# Designing a minibinder against GroES

The target is the co-chaperonin GroES from an unclassified Parcubacteria group bacterium. GroES proteins cap the folding chamber of GroEL.

Target sequence: MNLKPLGDRVIIKVLPKQETTKSGIILPESVTKENRLEGEIVSLGQGEKIKALNLNVGQKVICAEYGGTEIKVDGQEYKILNHEDLLAVAT

Starting design, an 80-residue minibinder: SPELKRRVREFMRRSLAEHLAELERRGLTRFKPRLRQFFDDALGFAIARLDQNPQIRAVRLTTTVTVRDGRMRAKLDIEH

The site comprises the target strand running from T69 to V73, the loops at either end, R9, and a hydrophobic patch around L3, I71, V73, Y78 and I80. The binder pairs its second strand with the target's and lays its second helix across the patch.

All structures and binding outcomes here are predictions, with no experimental measurements behind them. Each mutant is made from, and compared with, the best design so far.

## The strand beside target E70

Q: Binder R73 rests against target Y66 and E70 and forms a salt bridge with E70. Is R73K tolerated without loss of predicted affinity?

A: No, predicted affinity falls, and the mutation is dropped. The mutant cannot be placed reliably on the target. Lysine keeps the charge, so arginine's reach and flat guanidinium group probably matter too.

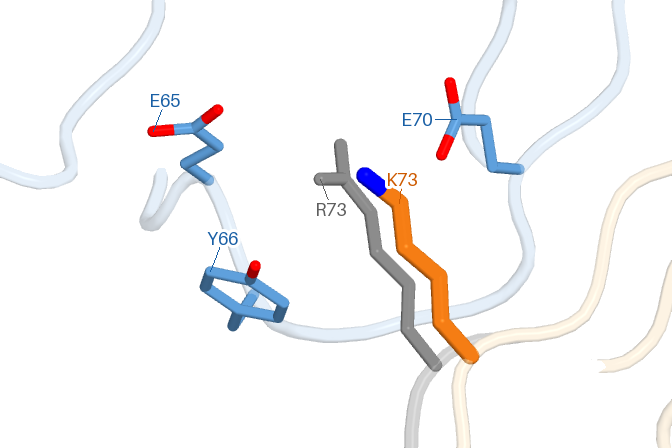
R73K near target E65, Y66 and E70, with the old side chain gray, the new one orange and target residues blue. These views use one predicted model apiece and draw its polar contacts as dashes; the discussion ignores those that don't recur across predictions.

Q: In what direction, if any, would R73H, at that same contact with target Y66 and E70, move binding?

A: Downward, by prediction, so R73 stays. The binding arrangement is again uncertain. Histidine is shorter and mostly neutral, likely a poor partner for the glutamate.

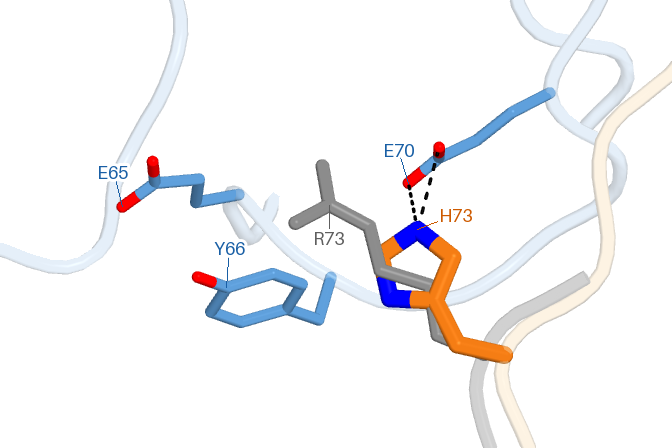
R73H near target E65, Y66 and E70.

## The helix near target R9 and the binder's tail

Q: Binder D41 forms a salt bridge with target R9 and a hydrogen bond with T69, while binder A42 grazes target T69 and I71. Would the D41E/A42Y mutant bind better or worse than the best design so far?

A: Worse, as modelled, and it is set aside. No dependable complex emerges. Glutamate preserves the charge, while tyrosine might crowd the target strand, but this mutant cannot separate their effects.

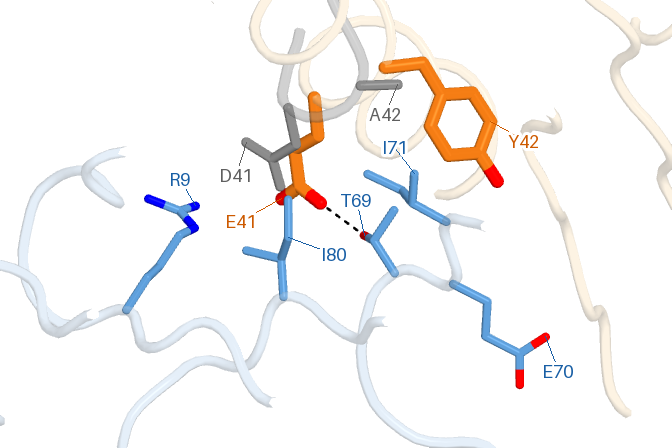
D41E and A42Y near target R9, T69, E70, I71 and I80.

Q: Binder H80, the terminal residue, hydrogen-bonds to target D74 through both backbone and side chain. Would swapping in H80S improve the design?

A: Yes, a predicted improvement, and H80S is carried forward. Serine keeps both kinds of hydrogen bond, and binder R49 gains a salt bridge with target D74. The smaller side chain may leave room for the arginine to approach.

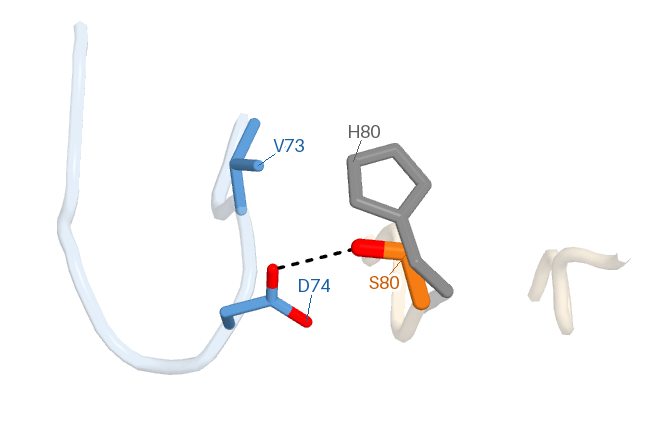
H80S near target V73 and D74.

Q: Binder D41 holds target R9 and T69, and binder S80 bonds to target D74. After D41T and S80K, does the binder bind more or less avidly?

A: Much less avidly, the prediction suggests, and neither is kept. The mutant's position is unresolved. Threonine cannot form a salt bridge with R9, and lysine may not reproduce serine's short-range bond, so either could contribute.

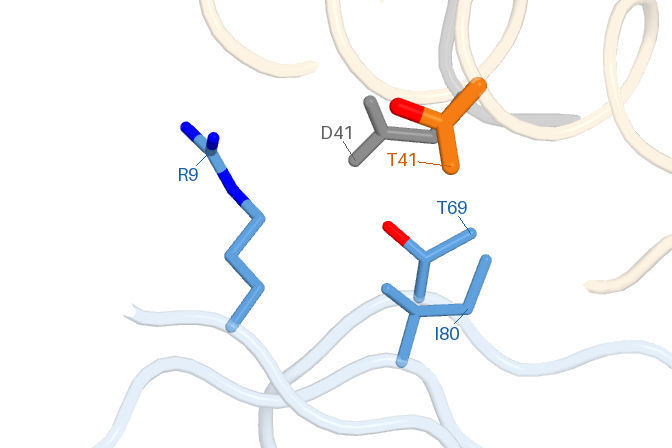
D41T near target R9, T69 and I80.

## The paired strands and the hydrophobic patch

Q: Binder D77 lies against target K72. Binder I78 touches target V73 and makes backbone hydrogen bonds with K72 and D74. What is the predicted binding consequence of D77Q with I78Y?

A: Decline. Both are discarded. The new tyrosine retains the backbone bonds and the V73 contact, but the glutamine only brushes K72. Losing a negative charge beside that lysine may hurt, as may losing isoleucine's strand-favoring branched shape.

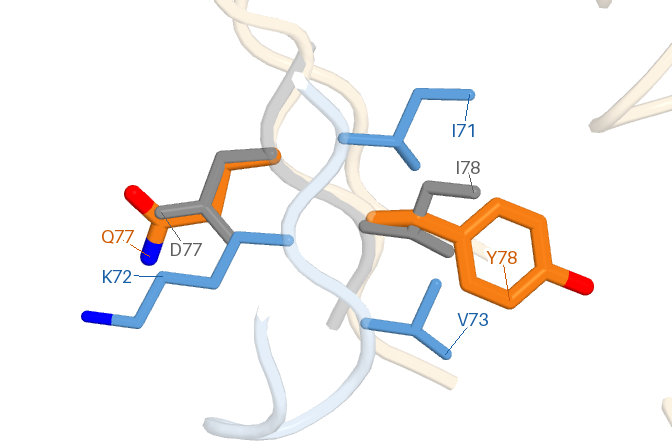
I78Y and D77Q near target I71, K72 and V73.

Q: Binder F45 nestles among target M1, L3, I71, V73, Y78 and I80. Binder L76 touches target I71 and pairs its backbone with E70 and K72. Is F45Y with L76A tolerated without loss of predicted affinity?

A: No, predicted affinity drops sharply, and both are left behind. There is no trustworthy model of the complex. Tyrosine may push a hydroxyl into greasy surroundings, while alanine would remove much of the cover over I71.

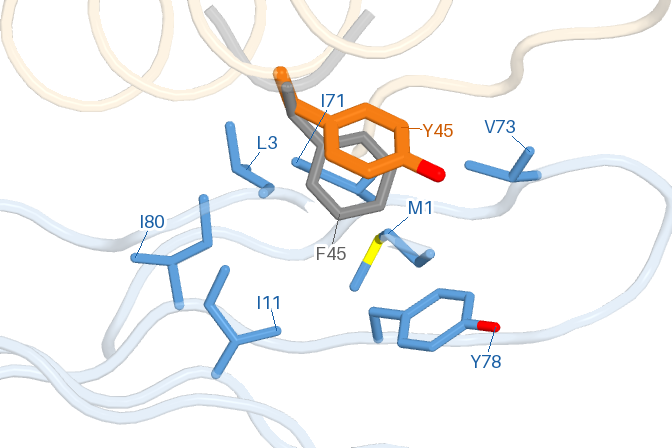
F45Y near target M1, L3, I11, I71, V73, Y78 and I80.

Q: Binder F38 leans on target T69, and binder F45 fills the hydrophobic patch. Which way, if any, would F38T with F45A move binding?

A: Steeply downward in the prediction, so both phenylalanines stay. The mutant finds no clear placement. Removing both rings probably strips away much of the helix's nonpolar contact, though their shares are unknown.

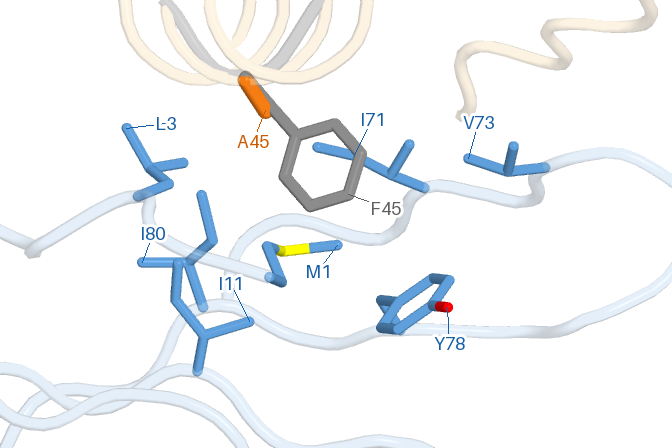
F45A near target M1, L3, I11, I71, V73, Y78 and I80, with the mutant laid onto the earlier design's pose.

## Along the helix and strand

Q: Binder L16, in the first helix, has no steady target contact, while binder D41 engages target R9 and T69. Would the L16K/D41E mutant bind better or worse than the best design so far?

A: Better, as computed, and both are carried forward. E41 keeps the salt bridge and hydrogen bond, and now also lies against target R9 and I80. K16 stays off the interface. Glutamate's extra reach is a plausible cause, although L16K may contribute. This also casts suspicion on A42Y in the earlier pairing with D41E.

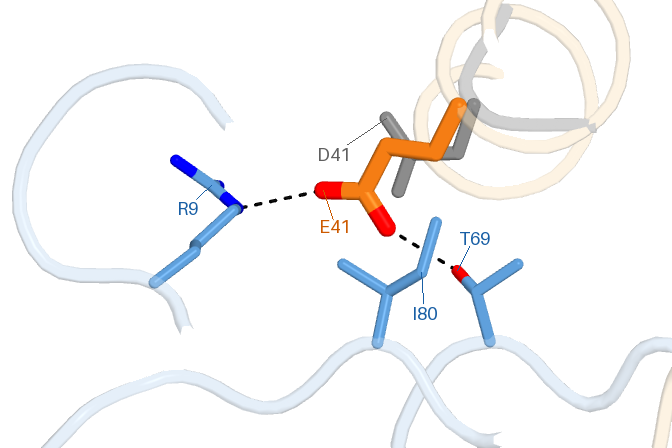
D41E near target R9, T69 and I80.

Q: Binder Q52 touches target N2 and hydrogen-bonds to its backbone. Binder L76 covers target I71 within the strand pairing. Would swapping in Q52N and L76R improve the design?

A: No, a large predicted setback, and neither is kept. How the mutant would dock is unclear. Asparagine may fall short of N2, and arginine would put a charge against hydrophobic I71.

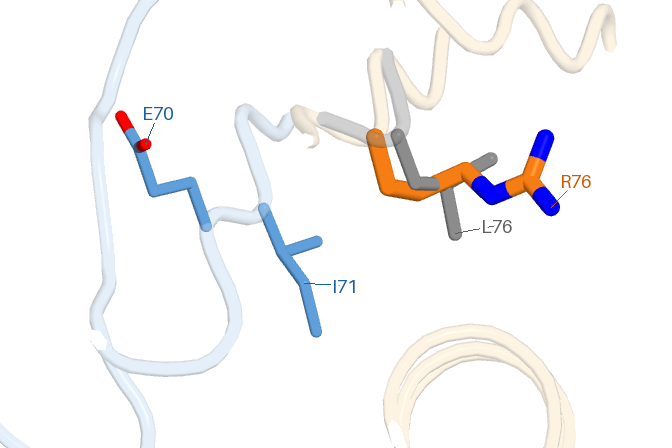
L76R near target E70 and I71, with the mutant laid onto the earlier design's pose.

Q: Binder F45 spans the target's patch from M1 and L3 to Y78 and I80. After F45N alone, does the binder bind more or less avidly?

A: Far less avidly, according to the prediction, so F45 remains. No convincing complex forms. This mutation isolates the position, and a small polar amide apparently cannot replace the nonpolar ring. That reading also fits the mutants carrying alanine or tyrosine here.

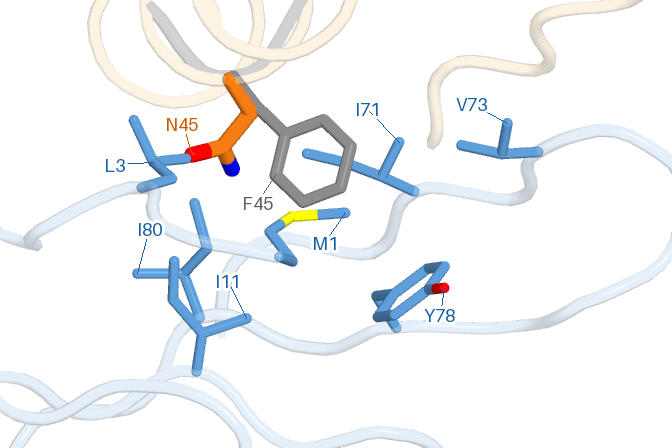
F45N near target M1, L3, I11, I71, V73, Y78 and I80, with the mutant laid onto the earlier design's pose.

Q: Binder A74 skims target E70. Binder I78 contacts target I71 and V73 and pairs with the backbone of K72 and D74. What does A74M with I78F do to predicted binding?

A: Decline. It is a large one, and both are dropped. M74 gains a backbone bond with target E70, and binder R34 bonds to target G68 and T69. F78 keeps its backbone bonds and V73 contact but loses I71. Binder E41 no longer nestles against target R9, F45 leaves target I80, and R49 loses its bridge to target D74. The added bulk may shift the whole binder.

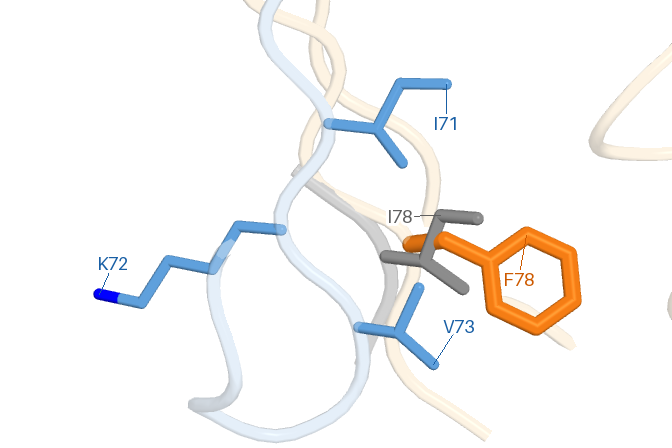
I78F near target I71, K72 and V73.

Q: Binder F45 occupies the hydrophobic patch, and binder D77 sits against target K72. Is F45N with D77R tolerated without loss of predicted affinity?

A: No, the predicted loss is large, and the pair is discarded. The binder's placement is uncertain. F45N alone already causes a large loss, so any repulsion between the new arginine and K72 cannot be judged.

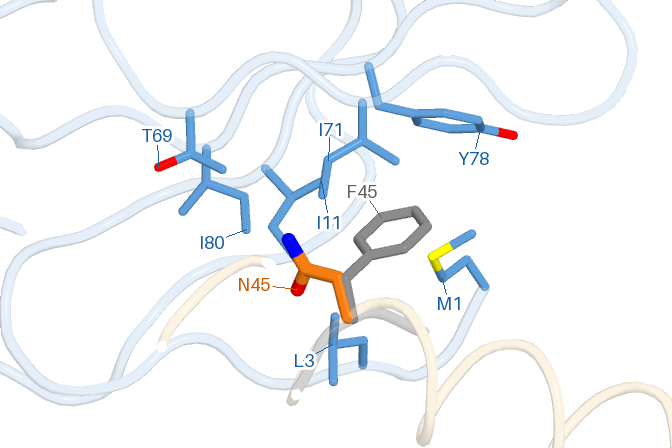
F45N near target M1, L3, I11, T69, I71, Y78 and I80, with the mutant laid onto the earlier design's pose.

## The charged residues flanking the patch

Q: Binder P2, in the first helix, makes no lasting target contact, and binder D77 touches target K72. In what direction, if any, would P2N with D77E move binding?

A: Upward, by prediction, and both are carried forward. The binder's new N2 stays clear of the target, and its E77 still touches K72. Binder E41 loses its close packing with target R9 but keeps the salt bridge. These contacts do not explain the gain.

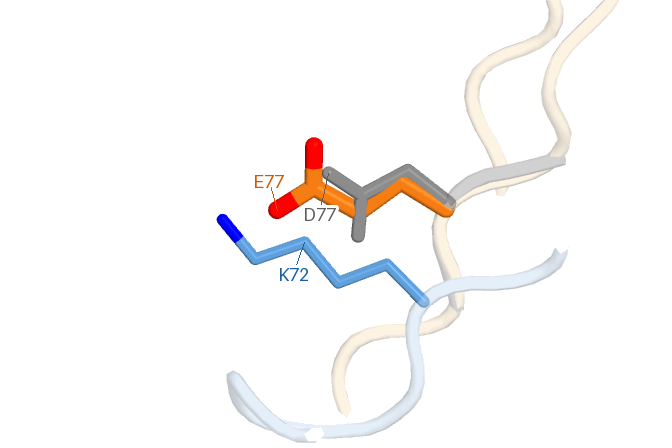
D77E near target K72.

Q: Binder E18 has no regular target contact, Q37 grazes target R9, and G44 grazes target L3. Binder R49 touches target V73 and forms a salt bridge with D74. Would the E18R/Q37E/G44A/R49W mutant bind better or worse than the best design so far?

A: Better in the model, and all four are carried forward. E37 adds a salt bridge with target R9, while W49 keeps the V73 contact and gives up the D74 bridge. A44 still only brushes L3, and R18 stays off the interface. Binder R34 gains a hydrogen bond to target T69, and Q52 loses its bond to target N2. The new charge pair, tryptophan's broad surface and alanine's preference for helices could each help, but none is tested alone.

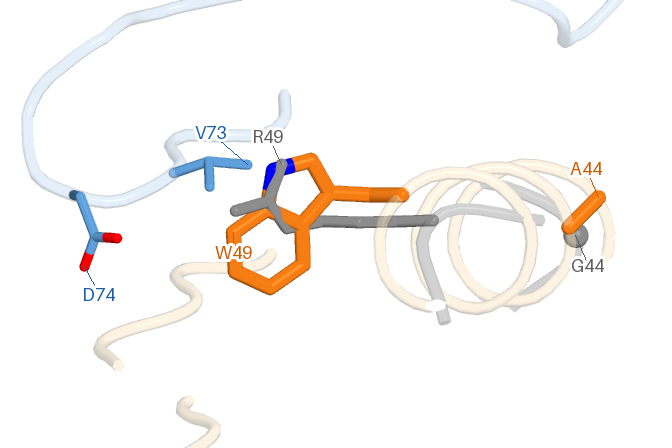
R49W and G44A near target V73 and D74.

Q: Binder F38 rests on target T69. Binder E41 forms a salt bridge with target R9, hydrogen-bonds to T69 and touches I80. Would swapping in F38V and E41K improve the design?

A: No, a major predicted setback, and neither is kept. V38 still touches T69. K41 lies against R9 and T69, but the salt bridge and hydrogen bond are gone, as is binder R34's bond to T69. Repulsion between lysine and R9 is a likely cause, though the smaller valine may also cost something.

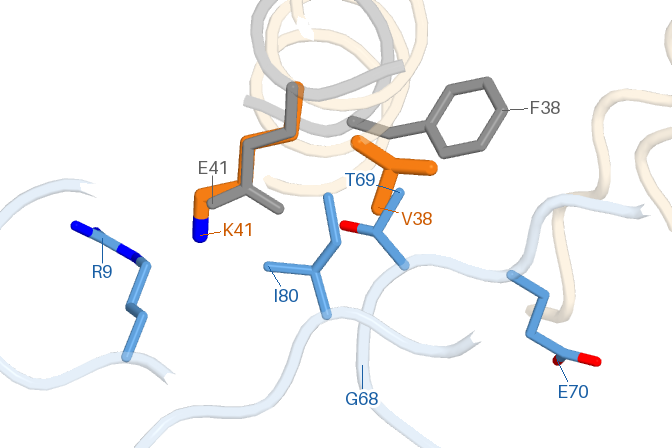
E41K and F38V near target R9, G68, T69, E70 and I80.

## What this target wants from a binder

The best design overall carries P2N, L16K, E18R, Q37E, D41E, G44A, R49W, D77E and H80S. It is predicted to bind far better than the starting design, with a confidently modelled interface.

Final design: SNELKRRVREFMRRSKARHLAELERRGLTRFKPRLREFFDEALAFAIAWLDQNPQIRAVRLTTTVTVRDGRMRAKLEIES

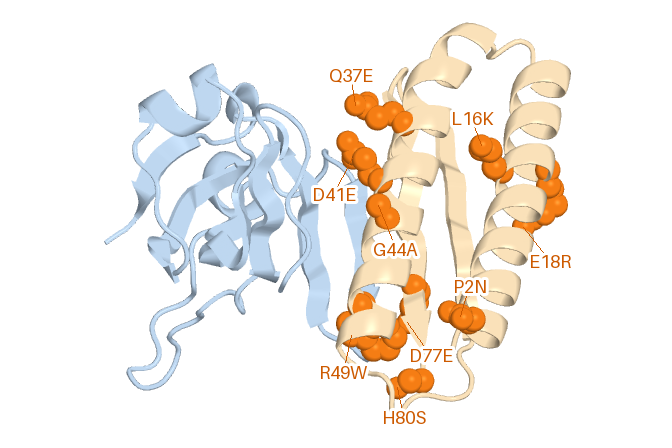
The whole final complex, with the target pale blue, the binder pale orange and side chains that differ from the start as orange spheres.

The predictions favor phenylalanine at binder position 45, filling the target's hydrophobic patch, with L76 and I78 supplying aliphatic side chains along the paired strands. Around this core they favor acidic residues at binder positions 37 and 41 facing target R9, arginine at 73 against target Y66 and E70, and a small hydrogen-bonding residue at 80 beside target D74. Binder F38 on target T69, W49 on target V73 and E77 by target K72 complete the arrangement, though none is tested alone.

The clearest things to avoid are a small polar residue at binder position 45 and lysine or histidine at 73. On the weaker evidence of combined mutations, the predictions also disfavor losing the acid at 41, shrinking or charging L76, and placing aromatic rings at 42 or 78.